The target is a PAAR domain-containing protein from Burkholderia.

Target sequence: MTRSLIVLGNTSTHGGAVQTATTGLMVNGIPVAGHGDILQCPMHGPVALQASGSGMQSNGKAPIRDGDTAACGATLIASRSRVTWAG

Starting nanobody (VHH), numbered sequentially along the chain: QVQLVESGGGSVQAGGSLRLSCAASGYTSSIAAWAWFRQAPGKGDERVAVIERSSGSTNYADSVKGRFTISQDNAKNTVYLQMNSLKPEDTALYYCASVTRIGPPTHSTNWGQGTQVTVSS

All structures and binding effects below come from computation, not measurement.

## Trial 1: T106W

Once T106W is introduced, the nanobody is predicted to become a much weaker binder. In the parent, here the starting design, Thr106 of CDR3 only grazes the target's Arg3. With tryptophan there, the complex cannot be modelled reliably. A large indole ring may be hard to accommodate in this stretch of the loop.

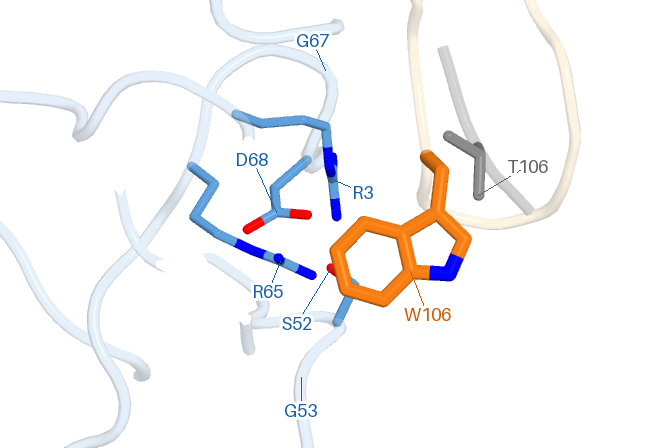
T106W laid onto the parent's pose near the target's Arg3, Arg65 and Gly67, with the old side chain gray, the new one orange and target residues blue. Here and below, any dashes link polar atoms that lie close in one sampled model; the discussion ignores those that don't recur across predictions.

## Trial 2: S108Y

The S108Y variant's predicted grip on the target is looser than before. Ser108, also in the binder's CDR3, just brushes the target's Asp66, and the tyrosine variant finds no convincing binding position. A rigid aromatic ring may be a poor match for this charged patch.

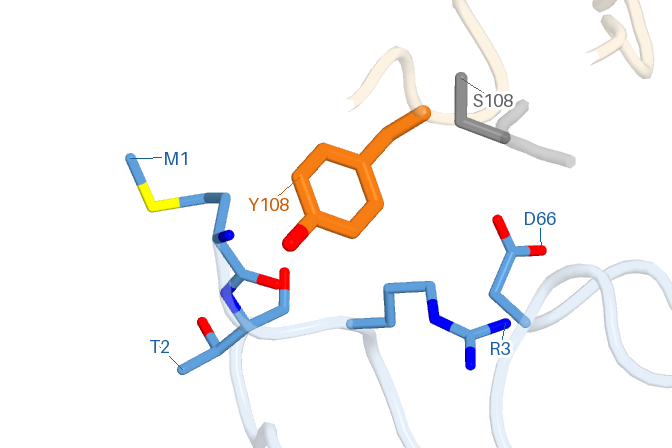
S108Y laid onto the parent's pose, beside the target's Met1, Arg3 and Asp66.

## Trial 3: V99L

With V99L, predicted binding worsens sharply. The binder's Val99, in CDR3, nestles against the target's Thr13, Thr75 and Ile77, whereas the leucine variant has no dependable placement. Leucine is just as nonpolar but is longer and branches farther from the backbone, so the site probably depends on valine's compact shape.

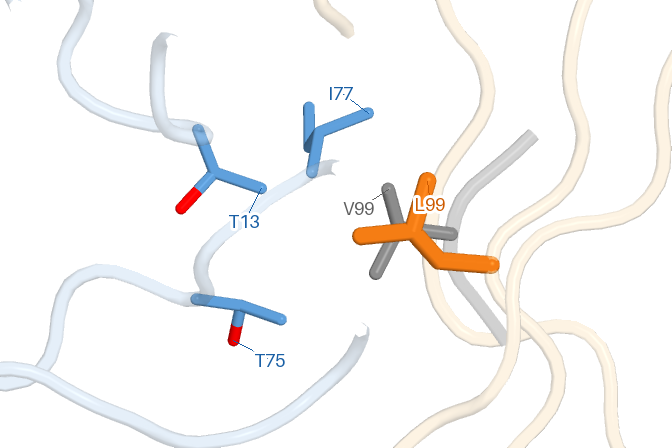
V99L with the target's Thr13, Thr75 and Ile77.

## Trial 4: T109S

T109S appears highly detrimental to predicted binding. Thr109 in the binder's CDR3 hydrogen-bonds to the target's Asp66 through both its backbone and its side chain. Serine keeps a hydroxyl, yet the modelled complex becomes uncertain. Threonine's methyl group may help hold that hydroxyl in a useful orientation.

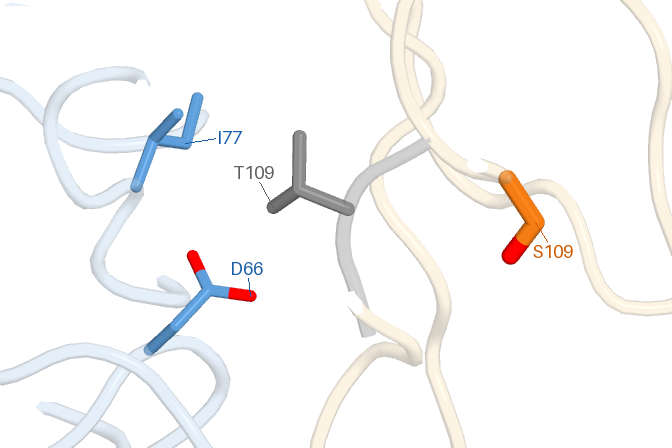
T109S laid onto the parent's pose, near the target's Asp66 and Ile77.

## Trial 5: T109I

The way I read the prediction, T109I is a loss for binding. Isoleucine keeps threonine's branching next to the backbone but has no hydroxyl to offer the target's Asp66, and no reliable complex emerges. Together with the serine result, this suggests that the binder needs both shape and polarity here.

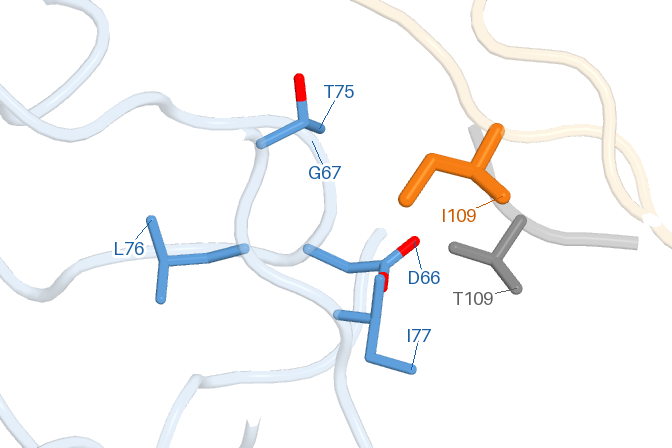
T109I among the target's Asp66, Thr75 and Ile77.

## Trial 6: V50L

The V50L change is neutral for predicted binding. In the binder's CDR2, leucine rests against the target's Thr13 as valine does. The binder's Asn59 gains a hydrogen bond to the backbone of Thr13, while its Ala33 loses contact with Thr13 and its Glu52 stops packing against the target's His14. These shifts may cancel out, and the parent keeps valine.

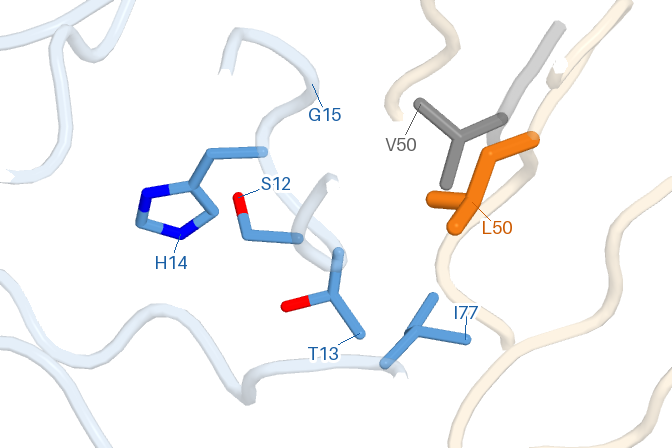
V50L beside the target's Ser12, Thr13 and His14.

## Trial 7: N59I

Once N59I is introduced, the nanobody is expected to bind far more weakly. Asn59 of CDR2 lies against the target's Gly15 and Pro42, but the isoleucine variant cannot be placed with confidence. Glycine leaves the target's backbone exposed, which may suit a flat, polar amide better than a branched hydrocarbon.

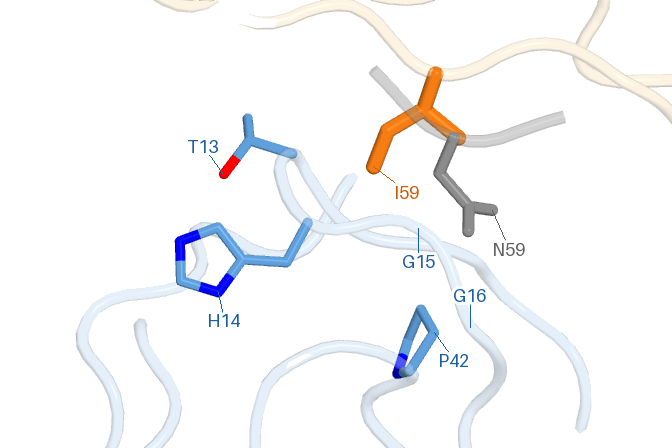
N59I near the target's His14, Gly15 and Pro42.

## Trial 8: T109L

The T109L variant's computed hold on the target is much looser than the parent's. Leucine cannot reproduce the side-chain hydrogen bond from the binder's Thr109 to the target's Asp66, and its binding geometry stays unresolved. As with isoleucine, putting a purely nonpolar group beside a carboxylate is a likely cost.

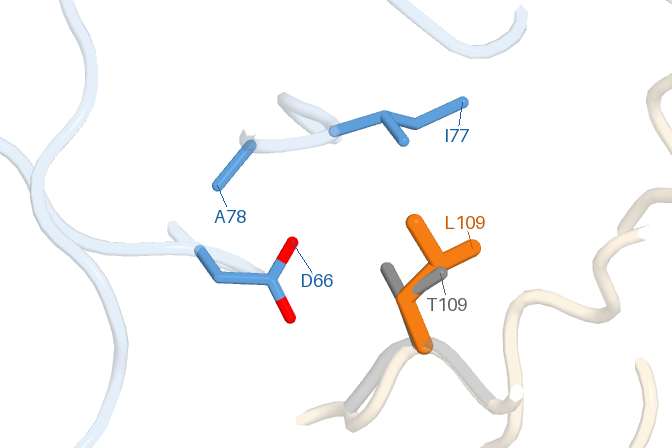
T109L laid onto the parent's pose, near the target's Asp66, Ile77 and Ala78.

## Trial 9: A33V

For A33V, the prediction is that binding worsens greatly. Ala33 in the binder's CDR1 touches the target's Thr13, and valine leaves the complex without a trustworthy arrangement. The alanine methyl may already fill the available space, so that even a modest enlargement disturbs the fit.

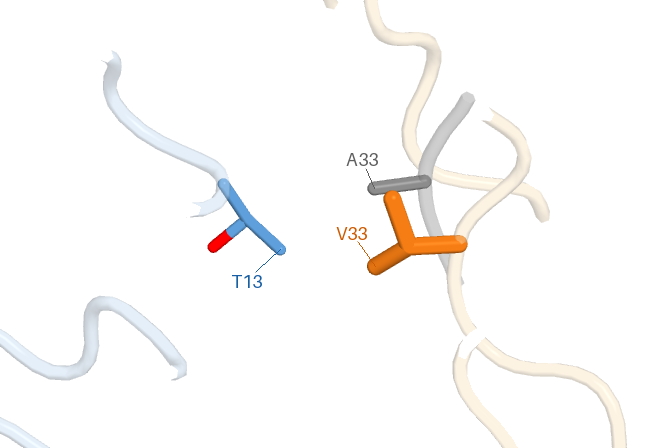
A33V beside the target's Thr13.

## Trial 10: N59M

N59M appears very harmful to binding in the model. The binder's Asn59 meets the target's Gly15 and Pro42, but methionine yields no settled complex from which to read new contacts. It is flexible and unbranched, so branching alone is unlikely to explain the isoleucine result. Both mutations remove the amide.

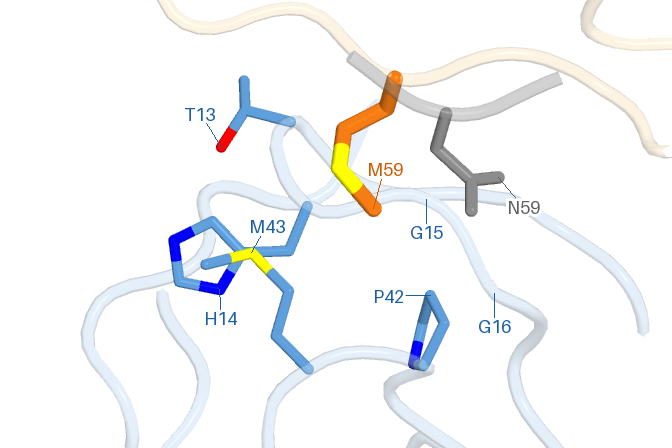
N59M near the target's Gly15, Pro42 and Met43.

## Trial 11: A33F

As I see it, A33F is a predicted loss for binding. A phenyl ring replaces the binder's small methyl against the target's Thr13, and the variant's position on the target is uncertain. Limited room fits both mutations at this site, though the contacts do not explain why phenylalanine costs less than the smaller valine.

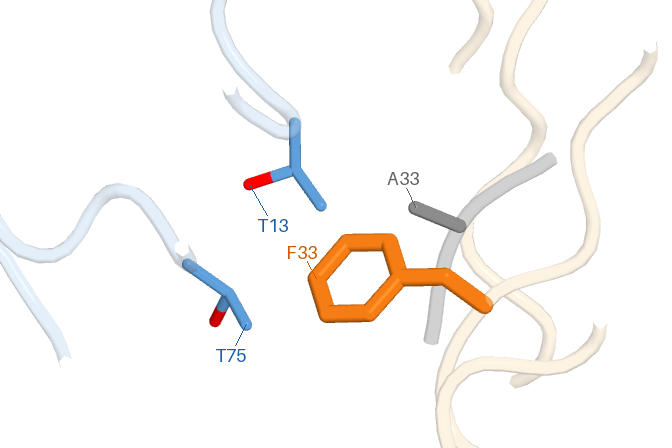
A33F with the target's Thr13 and Thr75.

## Trial 12: N59T

The N59T change badly hurts predicted binding. Threonine is polar and close to asparagine in size, yet the binder no longer has a well-defined placement against the target's Gly15 and Pro42. Polarity alone therefore seems insufficient, and the amide's reach and flat shape may matter too.

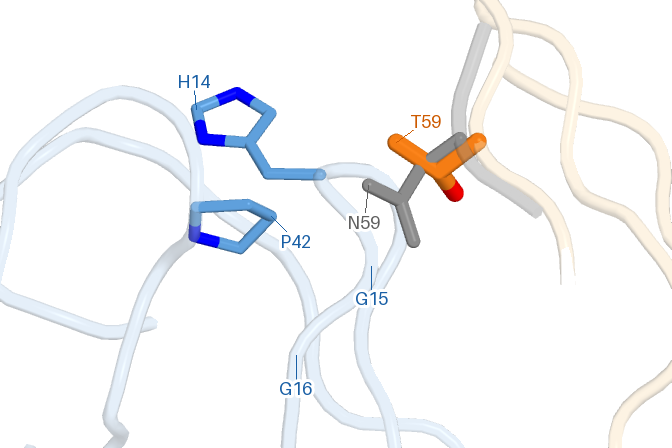
N59T near the target's Gly15, Gly16 and Pro42.

## Trial 13: T106P

Once T106P is introduced, the nanobody becomes a tighter binder in the prediction. Where threonine only skims the target's Arg3, proline presses against both Arg3 and Gly67. Elsewhere in the binder's CDR3, Arg101 gains hydrogen bonds to the target's Thr13 and Thr75, and Pro105 meets the target's Thr69, although Thr109 gives up its backbone hydrogen bond to the target's Asp66.

Proline restricts the backbone, so placing it next to the binder's Pro105 may hold the loop in a shape that fits this surface. The T106P variant becomes the parent.

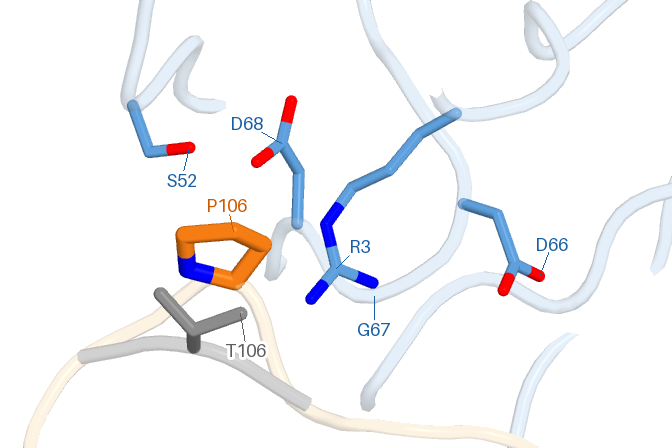
T106P among the target's Arg3, Asp66 and Gly67.

## Trial 14: S108W

The S108W variant's modelled grip is far looser than that of the new parent. The binder's Ser108 now makes slight contact with the target's Arg3, and with tryptophan no credible complex forms. This echoes the tyrosine result and suggests that bulky, rigid rings sit poorly here.

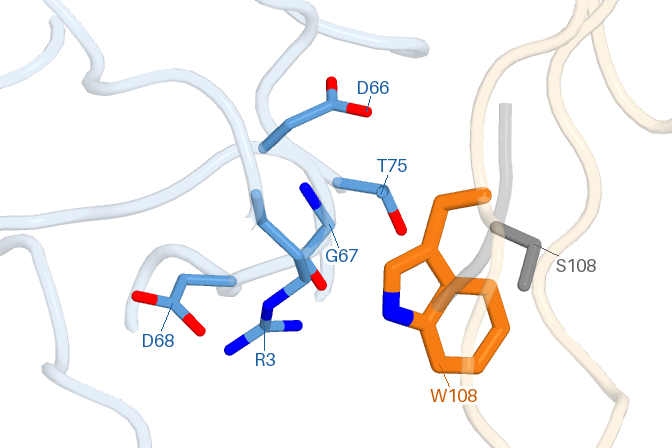
S108W near the target's Arg3, Asp66 and Gly67.

## Trial 15: P106A

With P106A, computed binding deteriorates steeply. Alanine scarcely reaches the target's Arg3 and loses proline's contact with the target's Gly67. The binder's Arg101 loses its hydrogen bond to the target's Thr13, and its Pro105 leaves the target's Thr69. A hydrogen bond gained between the binder's framework Gln39 and the target's Arg80 does not compensate.

This supports the idea that the benefit at position 106 comes from proline's ring, and not simply from removing threonine. Proline stays.

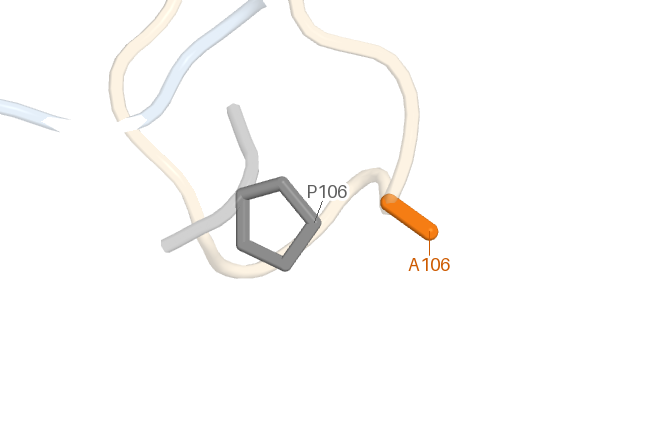
P106A, with the parent laid onto the variant's pose and no target residue close enough to be drawn.

## Trial 16: S108R

S108R appears beneficial to predicted binding. The binder's serine has only a glancing contact with the target's Arg3, while arginine extends to lie against the target's Met1. It also brings a positive charge close to Arg3, which would normally be unfavorable.

The added packing may outweigh that repulsion, and a long, flexible chain can perhaps adapt where tyrosine and tryptophan cannot. S108R joins T106P in the parent.

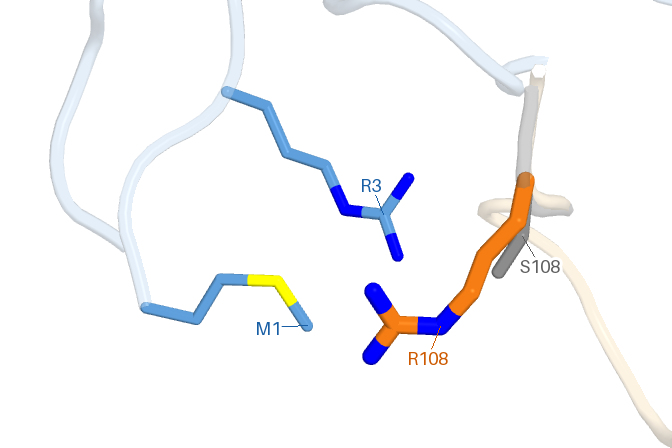
S108R with the target's Met1 and Arg3.

## Trial 17: S57I

On my reading of the model, S57I is a non-event for binding. Ser57 in the binder's CDR2 touches the target's Met43, and isoleucine does the same, with no contacts changing elsewhere. A nonpolar side chain might be expected to suit methionine, but it brings no clear advantage, so serine is retained.

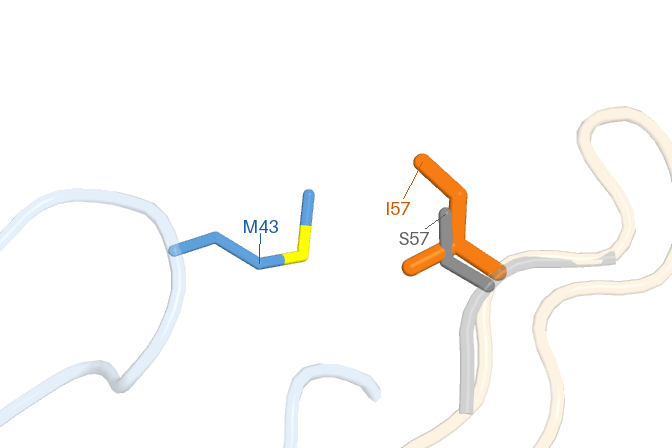
S57I beside the target's Met43.

## Trial 18: P105L

The P105L change severely hurts binding in the prediction. The binder's Pro105 rests against the target's Thr69, whereas leucine makes no lasting contact. The binder's Arg101 loses its hydrogen bond to the target's Thr13, and its framework Asp45 loses both packing with the target's Ser79 and a hydrogen bond to the backbone of Arg80.

There are gains, with the binder's Gln39, His107 and Thr109 making new contacts to the target's Arg80, Gly67 and Asp66, respectively, but they fall short. Such widespread changes suggest that this proline also shapes CDR3 and influences how the whole nanobody sits.

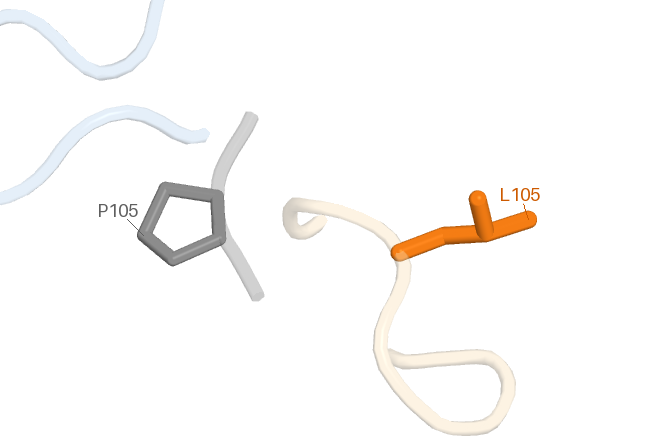
P105L, with the parent laid onto the variant's pose and no target residue near enough to be drawn.

## Trial 19: N59F

Once N59F is introduced, the nanobody is modelled as a weaker binder. Phenylalanine keeps asparagine's contacts with the target's Gly15 and Pro42, but the binder's Glu52 stops packing against the target's His14. Meanwhile, the binder's Val50 meets the target's Thr13, its Arg101 hydrogen-bonds to the backbone of the target's Gly73, and its Trp111 reaches the target's Ser79.

The contacts do not fully explain the decline. A flat ring may imitate the amide's shape better than isoleucine, methionine or threonine, while still lacking its polarity. Asparagine stays.

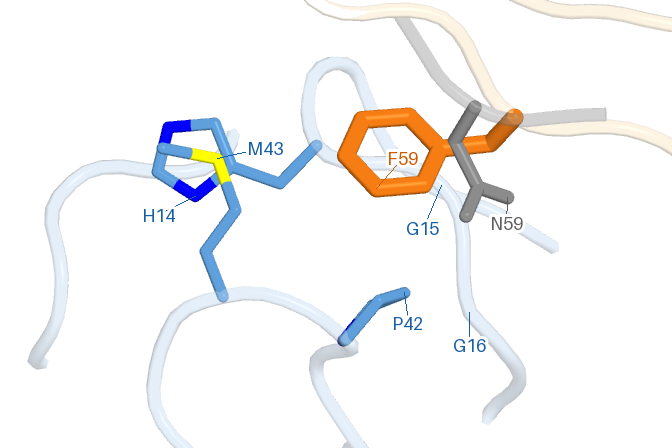
N59F near the target's His14, Gly15 and Pro42.

## What this target wants from a binder

The best design carries T106P and S108R. It is predicted to bind far better than the starting nanobody, although confidence in its modelled interface is only moderate.

Final sequence: QVQLVESGGGSVQAGGSLRLSCAASGYTSSIAAWAWFRQAPGKGDERVAVIERSSGSTNYADSVKGRFTISQDNAKNTVYLQMNSLKPEDTALYYCASVTRIGPPPHRTNWGQGTQVTVSS

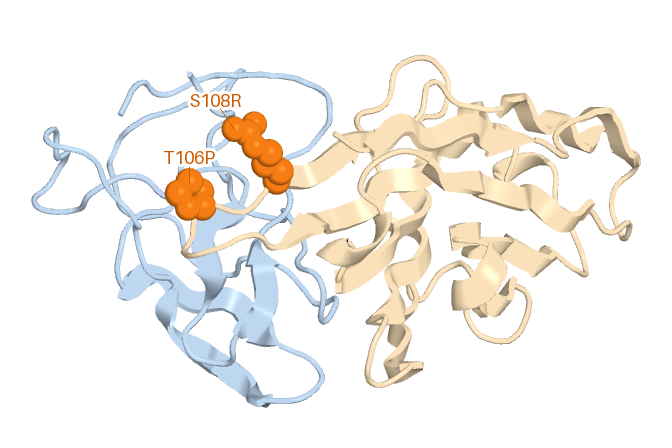
The whole final complex, with the target pale blue, the binder pale orange and the side chains that differ from the start shown as orange spheres.

The predictions favor a conformationally restricted CDR3. The binder's Pro105 lies against the target's Thr69, and its Pro106 against Arg3 and Gly67. Next to them, the binder's His107 makes backbone hydrogen bonds with the target's Arg3 and Gly67. At binder position 108, flexible arginine reaching the target's Met1 is preferred to serine despite the nearby like charge. Position 109 favors threonine, which combines a compact branch with a hydroxyl for the target's Asp66.

Around the target's Thr13, the predictions favor small nonpolar side chains: alanine at binder position 33 and valine at 99, the latter also touching the target's Thr75 and Ile77. Polar partners complete this patch, with the binder's Arg101 hydrogen-bonding to Thr13 and Thr75, and its Glu52 to the target's His14. Binder position 59 prefers asparagine against the target's Gly15 and Pro42.

The binder's framework also carries part of the modelled interface. Its Phe37, Tyr95 and Trp111 supply aromatic packing across the target's Thr11, Ile77 and Arg80, while its Arg47 and Asp45 hydrogen-bond to Thr11 and the Arg80 backbone, respectively. These positions are not mutated here, so their preferences remain untested.

The predictions argue against enlarging binder positions 33 or 99, placing bulky aromatics at 106 or 108, and replacing Asn59, Thr109, Pro105 or Pro106. Larger nonpolar side chains are tolerated at 50 and 57, but none of the mutations that add hydrophobic bulk improves predicted binding.